# Mutating a minibinder against a carrier domain-containing protein

The starting design is a 92-residue helical minibinder that sits against a carrier domain-containing protein, mainly through the binder's second and third helices.

Target sequence: MLNTTHTDTPGLQEAITREIDGVLLNDEGGSTYSLDDSLLTAGLNSLLLAQLLLQLETELGVDPFSEDRSITDIRTVRELIAAYDEAIRTRKAGV

Starting design: SREELVSALKEIAEEIEDEEQKLIFVIIADFIEEYFKVPGNIDPEIVIERALKKFSKSDLELLEERIKDKLEEDPDEDLQFVIDTVQKVLNR

Predicted starting complex, target first:
């Protein structure tokens, strides 16, 4: 249903949380974290974070991390979503 | 080998007292390891370069500094390859 070329903020949150659930193998109990939980509290160690970001790059077609924004600057799930939202909006604005 | 490269980066991370700086090395090592698993990619330089581009200039400068220190103590072909790639990404 969702096409990665037309993701808005609500759809982006859904896509990112779906991929987080996927790398966490949350098929046993569903999501147990809030958006304001740290990535570590959500269960994302460095390996799972690497897996998640590779999946998101493929699915969303953007990479929000660069010399101006390091992956290590992101602390929470909400901040991760905001980073992708900003990258997608900047790409669509063409500026 | 790829496994030896990842292990070397994590060994450097174990020597770092600052948890935030240590995390940078661990994350880089994990990204490199995961990128090697992507089908169709064979060139180690491209794999490492893609992983490194996820990190800021300051993070890469820290990585460069720590790898240089390690190489002065213990020459390592894999770490030399990583630092060469870091310097390429930093445009040096």

All structures and binding effects described here come from computation rather than measurement. Residues belong to the binder unless marked as the target's.

On helix 2, D30 hydrogen-bonds to target S46 and the backbone of target L47. F31 rests against target A50, L53 and I71, E34 lies along target L47 and Q51, and Y35 meets target L54 and E57. On helix 3, R50 and K54 form salt bridges with target E57, and K54 also engages target D63, F65 and I71. F55, in the next loop, covers target I71 and T72, while D59 on helix 4 hydrogen-bonds to target S70 and T72. This design is the first running best.

## E34L, K53Y, F55S

Q: Does this mutant show enhanced affinity over the running best?

A: No, predicted affinity is greatly diminished. No reliable binding pose emerges. Serine probably cannot replace the F55 ring against target I71 and T72, and leucine removes a polar group beside target Q51, but the effects cannot be separated.

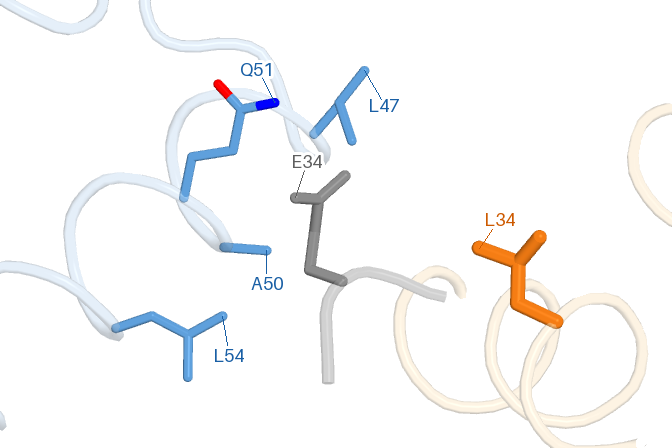
E34L laid onto the earlier pose, with the old side chain gray, the new one orange and target L47, A50, Q51 and L54 blue. Here and below, any dashes link polar atoms that lie close in one sampled model; the text counts only contacts that most of the models share.

## V26N, K53Y, D59Y

Q: Do these mutations improve or worsen binding?

A: Neither; the prediction looks neutral. Y59 leans on target S70 in place of aspartate's hydrogen bonds, while positions 26 and 53 remain peripheral. New contacts, including a hydrogen bond from E34 to target Q51, may compensate.

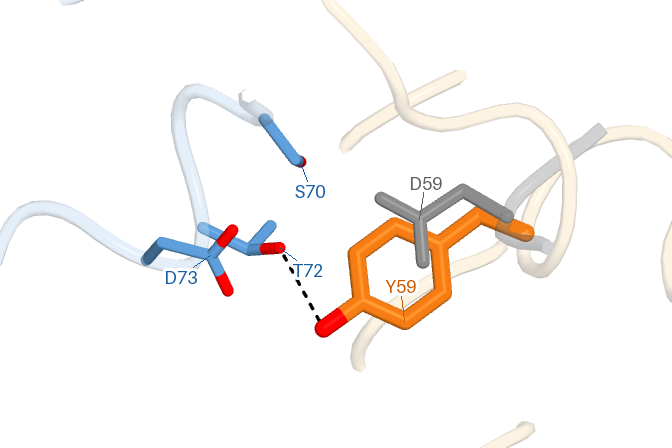
D59Y beside target S70, T72 and D73.

## F31Y, E34H

Q: What happens to binding in this mutant?

A: It is predicted to fall sharply. The binder's placement becomes uncertain. Tyrosine brings a hydroxyl to the nonpolar patch at target A50, L53 and I71, and histidine may fit along target L47 and Q51 less well than flexible glutamate.

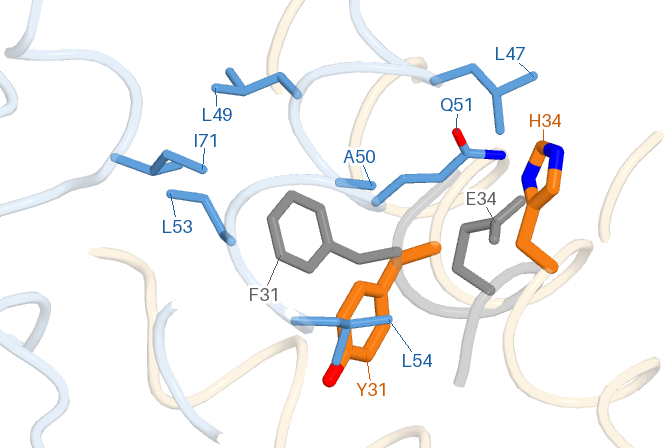
F31Y and E34H laid onto the earlier pose, near target L47, A50, Q51 and L53.

## E34H, E49K, K53R

Q: Is affinity enhanced over the running best?

A: No, modelled affinity is diminished, and the pose is unresolved. E49 has no lasting target contact to lose, and K53 only grazes target F65 and S66, making E34H the likeliest cause.

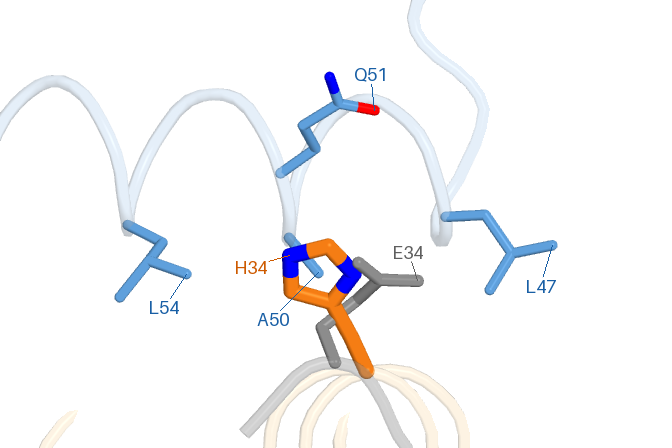
E34H beside target L47, A50, Q51 and L54.

## F31Y, E34Y, R50N, K53N

Q: Does this combination improve or worsen binding?

A: It worsens predicted binding, leaving no dependable pose. Asparagine cannot keep R50's salt bridge to target E57, and a bulky ring at 34 may sit poorly against target L47 and Q51.

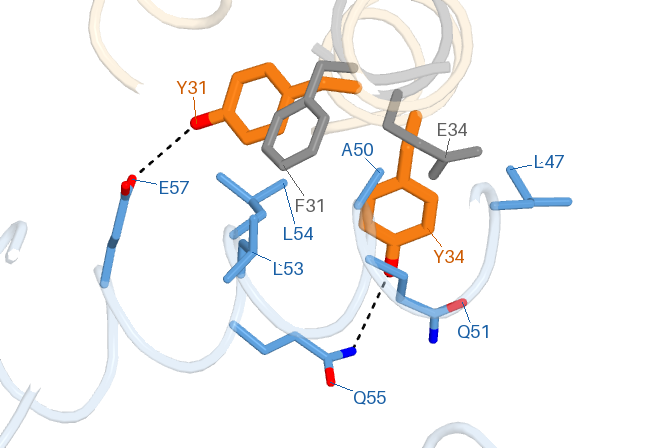
E34Y and F31Y near target L47, Q51, L53 and E57.

## I28T, F31Y, L60R, L71I

Q: What happens to binding with these mutations?

A: It is expected to stay put. Y31 trades the nonpolar patch for a hydrogen bond to target E57, while Y35 loses its own bond to that residue, perhaps an even exchange. R60 merely brushes target E67, and positions 28 and 71 make no lasting contact.

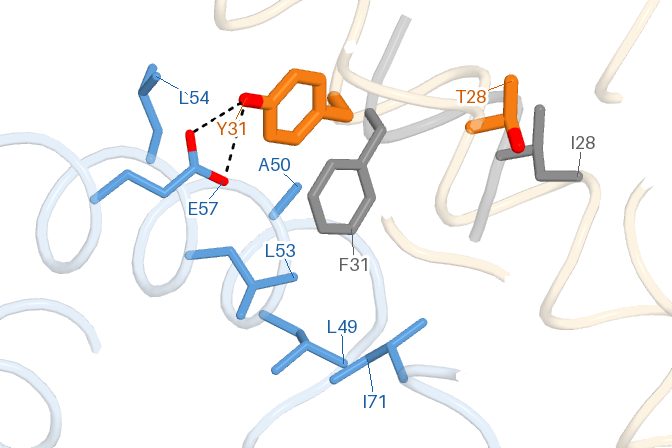
F31Y and I28T with target A50, L53, E57 and I71.

## F31Y, S56N

Q: Does this mutant show enhanced affinity?

A: No, computed affinity is comparable. Here Y31 keeps the nonpolar contacts and adds target L54, so tyrosine can be accommodated. Position 56 goes from glancing contact to hydrogen bonds with target S70 and D73, while R50 loses its salt bridge. The extra bonds bring no evident net gain.

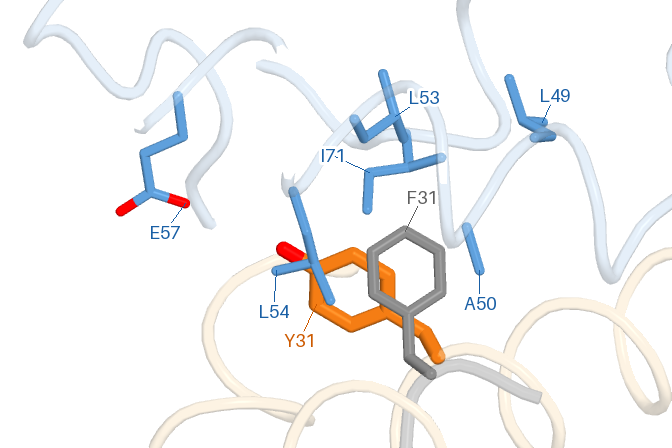
F31Y among target A50, L53, L54 and I71.

## F31L, D59Q

Q: Does this pair improve or worsen binding?

A: It improves predicted binding, and the mutant becomes the running best. L31 holds target A50 and L53 but gives up target I71, while Q59 preserves the hydrogen bonds to target S70 and T72. K54 gains contact with target L53, and F55 loses target T72. The smaller leucine may fit more easily, or neutral glutamine may better suit this acidic target; neither is tested alone.

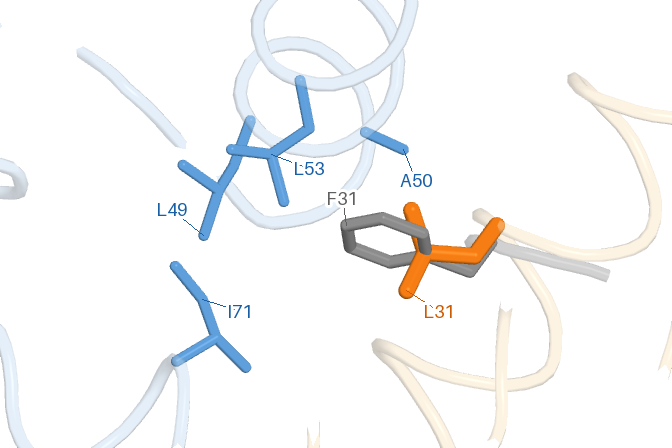
F31L beside target L49, A50, L53 and I71.

## E34Q, F55S, K57H

Q: What happens to binding in this mutant?

A: It is predicted to drop steeply, with no settled pose. Removing the F55 ring from target I71 plausibly costs hydrophobic contact, and position 34 loses its charge beside target A50 and Q51. K57 has little contact to lose.

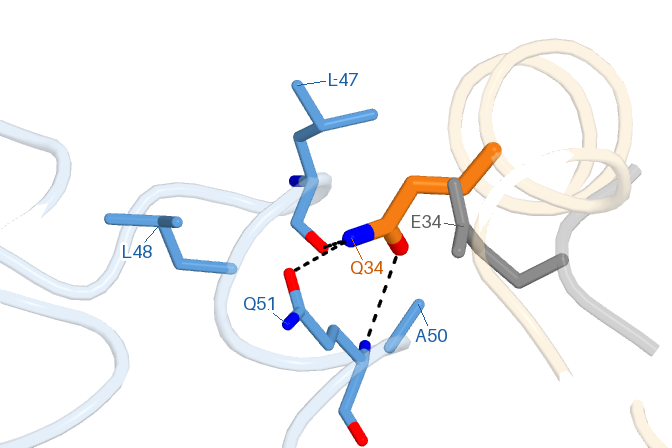
E34Q beside target L47, L48, A50 and Q51.

## D30M, E34D, K57M, L90Y

Q: Do these mutations enhance affinity over the running best?

A: No, expected affinity is much diminished, and the binder cannot be placed reliably. Methionine cannot reproduce D30's hydrogen bonds to target S46 and L47, and the shorter D34 may not reach target Q51. Positions 57 and 90 start with little or no contact.

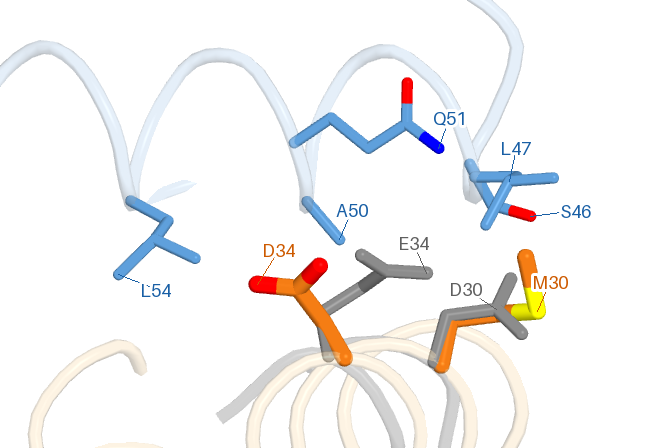
D30M and E34D laid onto the earlier pose, near target S46, L47, A50 and Q51.

## L31A, E34D, R50Y, Q59L

Q: Does this set improve or worsen binding?

A: It greatly worsens modelled binding, and no clear pose remains. Alanine offers target A50 and L53 less surface, aspartate shortens position 34, tyrosine cannot form a salt bridge with target E57, and leucine's side chain cannot hydrogen-bond to target S70 or T72. Any of these could contribute.

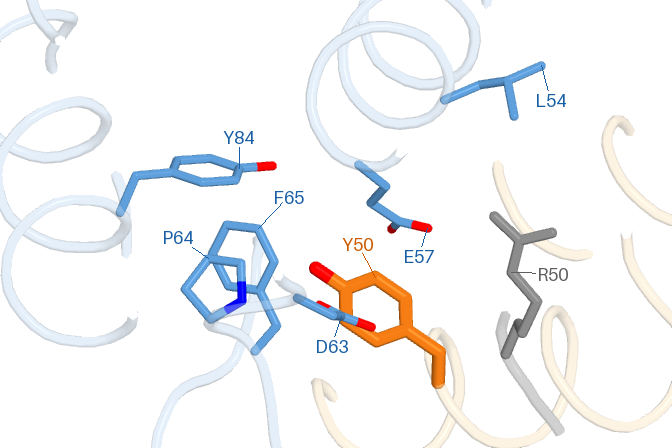
R50Y laid onto the earlier pose, near target L54, E57, D63 and F65.

## D30S, K54E

Q: What happens to binding with this pair?

A: It is computed to go far down, and the pose is uncertain. K54E puts a negative charge where lysine pairs with target E57 and D63, probably turning attraction into repulsion. Serine may also be too short to replace D30 at target S46 and L47.

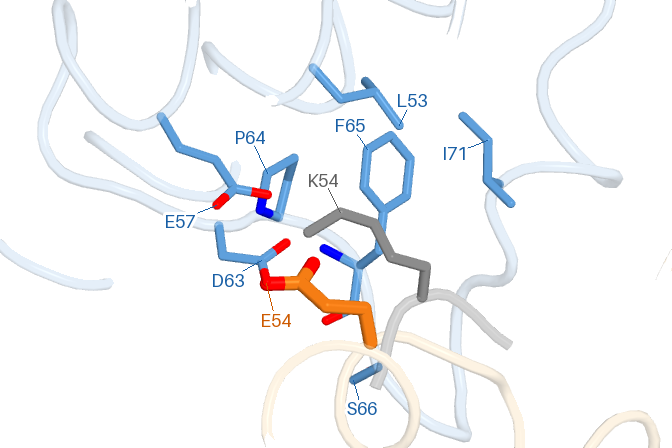
K54E laid onto the earlier pose, near target E57, D63, F65 and I71.

## L23M, I27L, S56N, K57R

Q: Does this mutant show enhanced affinity over the running best?

A: Yes, predicted affinity is enhanced, and all four mutations carry forward. Where I27 only skims the surface, L27 nestles against target S46, L49, A50 and I71, with a backbone hydrogen bond to target S46. M23 newly reaches that serine too, and F55 regains target T72. Positions 56 and 57 stay marginal, suggesting that the gain comes from closer packing along helix 2.

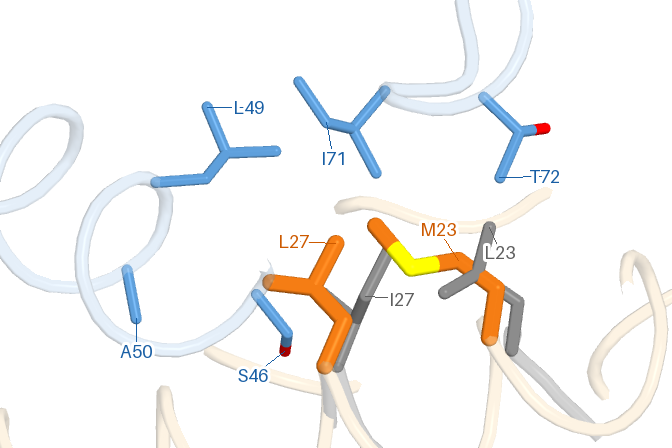
I27L and L23M with target S46, L49, A50, I71 and T72.

## D30V, E34K, R50A

Q: Do these mutations improve or worsen binding?

A: They severely worsen predicted binding. V30 touches target L47 and A50 but lacks aspartate's hydrogen bonds. K34 still lies against target A50 and Q51 with its charge reversed, and alanine at 50 loses the salt bridge to target E57. Packing apparently cannot make up for the lost polar interactions.

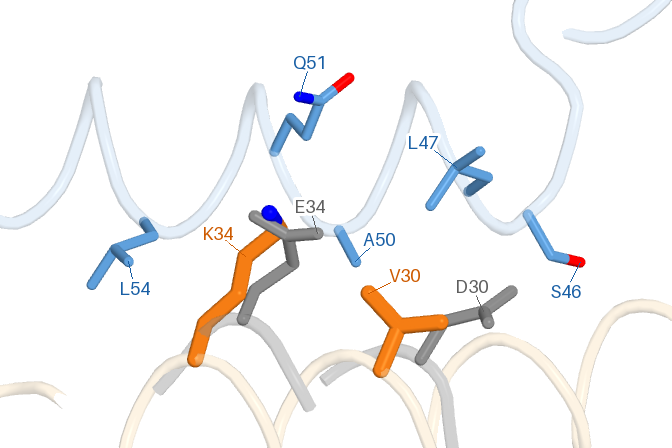
E34K and D30V beside target S46, L47, A50, Q51 and L54.

## M23F, K54M, R57E, Q59L

Q: What happens to binding in this mutant?

A: It is expected to fall a long way, with no trustworthy pose. Methionine approximates K54's length but lacks the charge that pairs with target E57 and D63. L59 also forfeits polar bonding to target S70 and T72, and glutamate at binder position 57 may repel target E67.

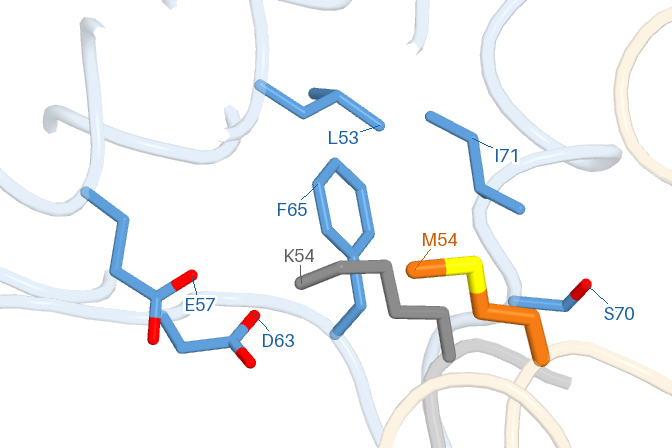
K54M laid onto the earlier pose, near target E57, D63, F65 and I71.

## V6I, E34Q, Y35V

Q: Is affinity enhanced by these mutations?

A: No, computed affinity is diminished. V35 still touches target L54 but loses tyrosine's hydrogen bond to target E57, a plausible cause. Q34 keeps its contacts and adds target L47, though its lost charge could matter. M23 slips off target S46, and position 6 stays outside the interface.

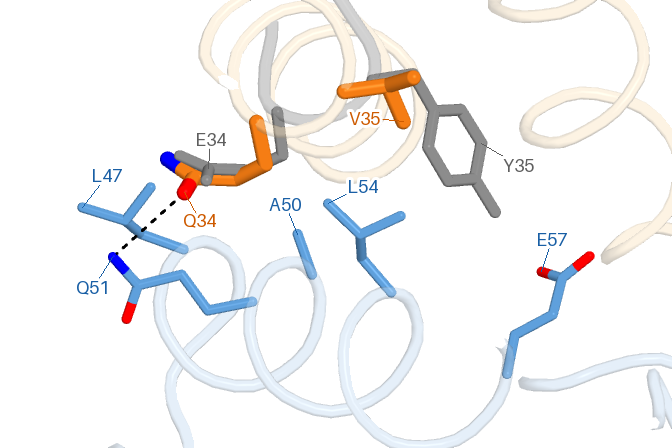
E34Q and Y35V beside target L47, Q51, L54 and E57.

## V26D, V47A, K53R

Q: Does this combination improve or worsen binding?

A: It improves predicted binding, giving a new running best. The mutated residues' contacts do not explain why: D26 loses valine's packing and backbone hydrogen bond at target S46, A47 has no lasting contact, and R53 only grazes target F65, S66 and E67. Elsewhere, I24 and Q59 settle against target T72 and Y35 against target E57, while R50 loses its salt bridge and K54 some packing.

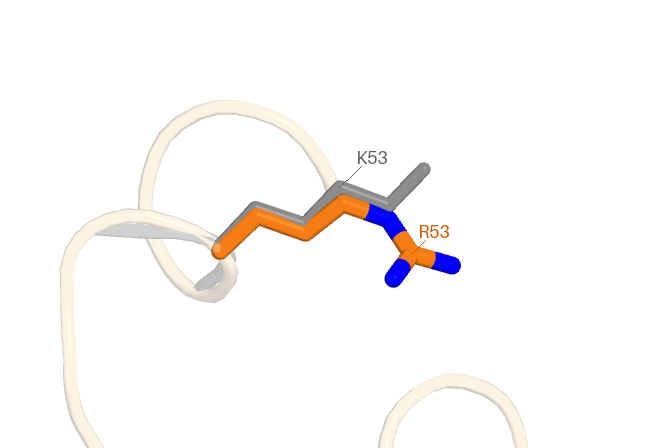
K53R, with no target residue near enough to be drawn.

## What this target wants

The overall best design carries L23M, V26D, I27L, F31L, V47A, K53R, S56N, K57R and D59Q. It is predicted to bind far better than the start, with a confidently modelled interface.

Final design: SREELVSALKEIAEEIEDEEQKMIFDLIADLIEEYFKVPGNIDPEIAIERALRKFNRSQLELLEERIKDKLEEDPDEDLQFVIDTVQKVLNR

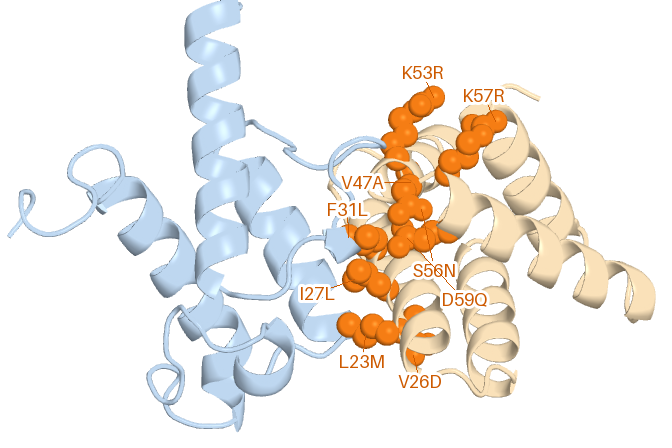
The final complex, with the target pale blue, the binder pale orange and side chains that differ from the start as orange spheres.

The predictions favor a hydrophobic center: leucines at 27 and 31 against target L49, A50, L53 and I71, and the F55 ring over target I71 and T72. M23, I24 and V38 extend the packing to target S46, T72 and L54, respectively.

Around that center, they favor specific polar partners: aspartate at 30 for target S46 and the target L47 backbone, tyrosine at 35 for target E57, lysine at 54 for target E57 and D63, and glutamine at 59 for target S70 and T72. Glutamate at 34 looks worth keeping, since every mutant replacing it fares worse, although none changes it alone. The R50 salt bridge appears dispensable.

The predictions disfavor combinations that strip the carboxylate from 30, neutralize or reverse the charge at 54, shrink 35 or 55, or put leucine at 59. Because the mutations come in groups, each of these preferences remains an inference.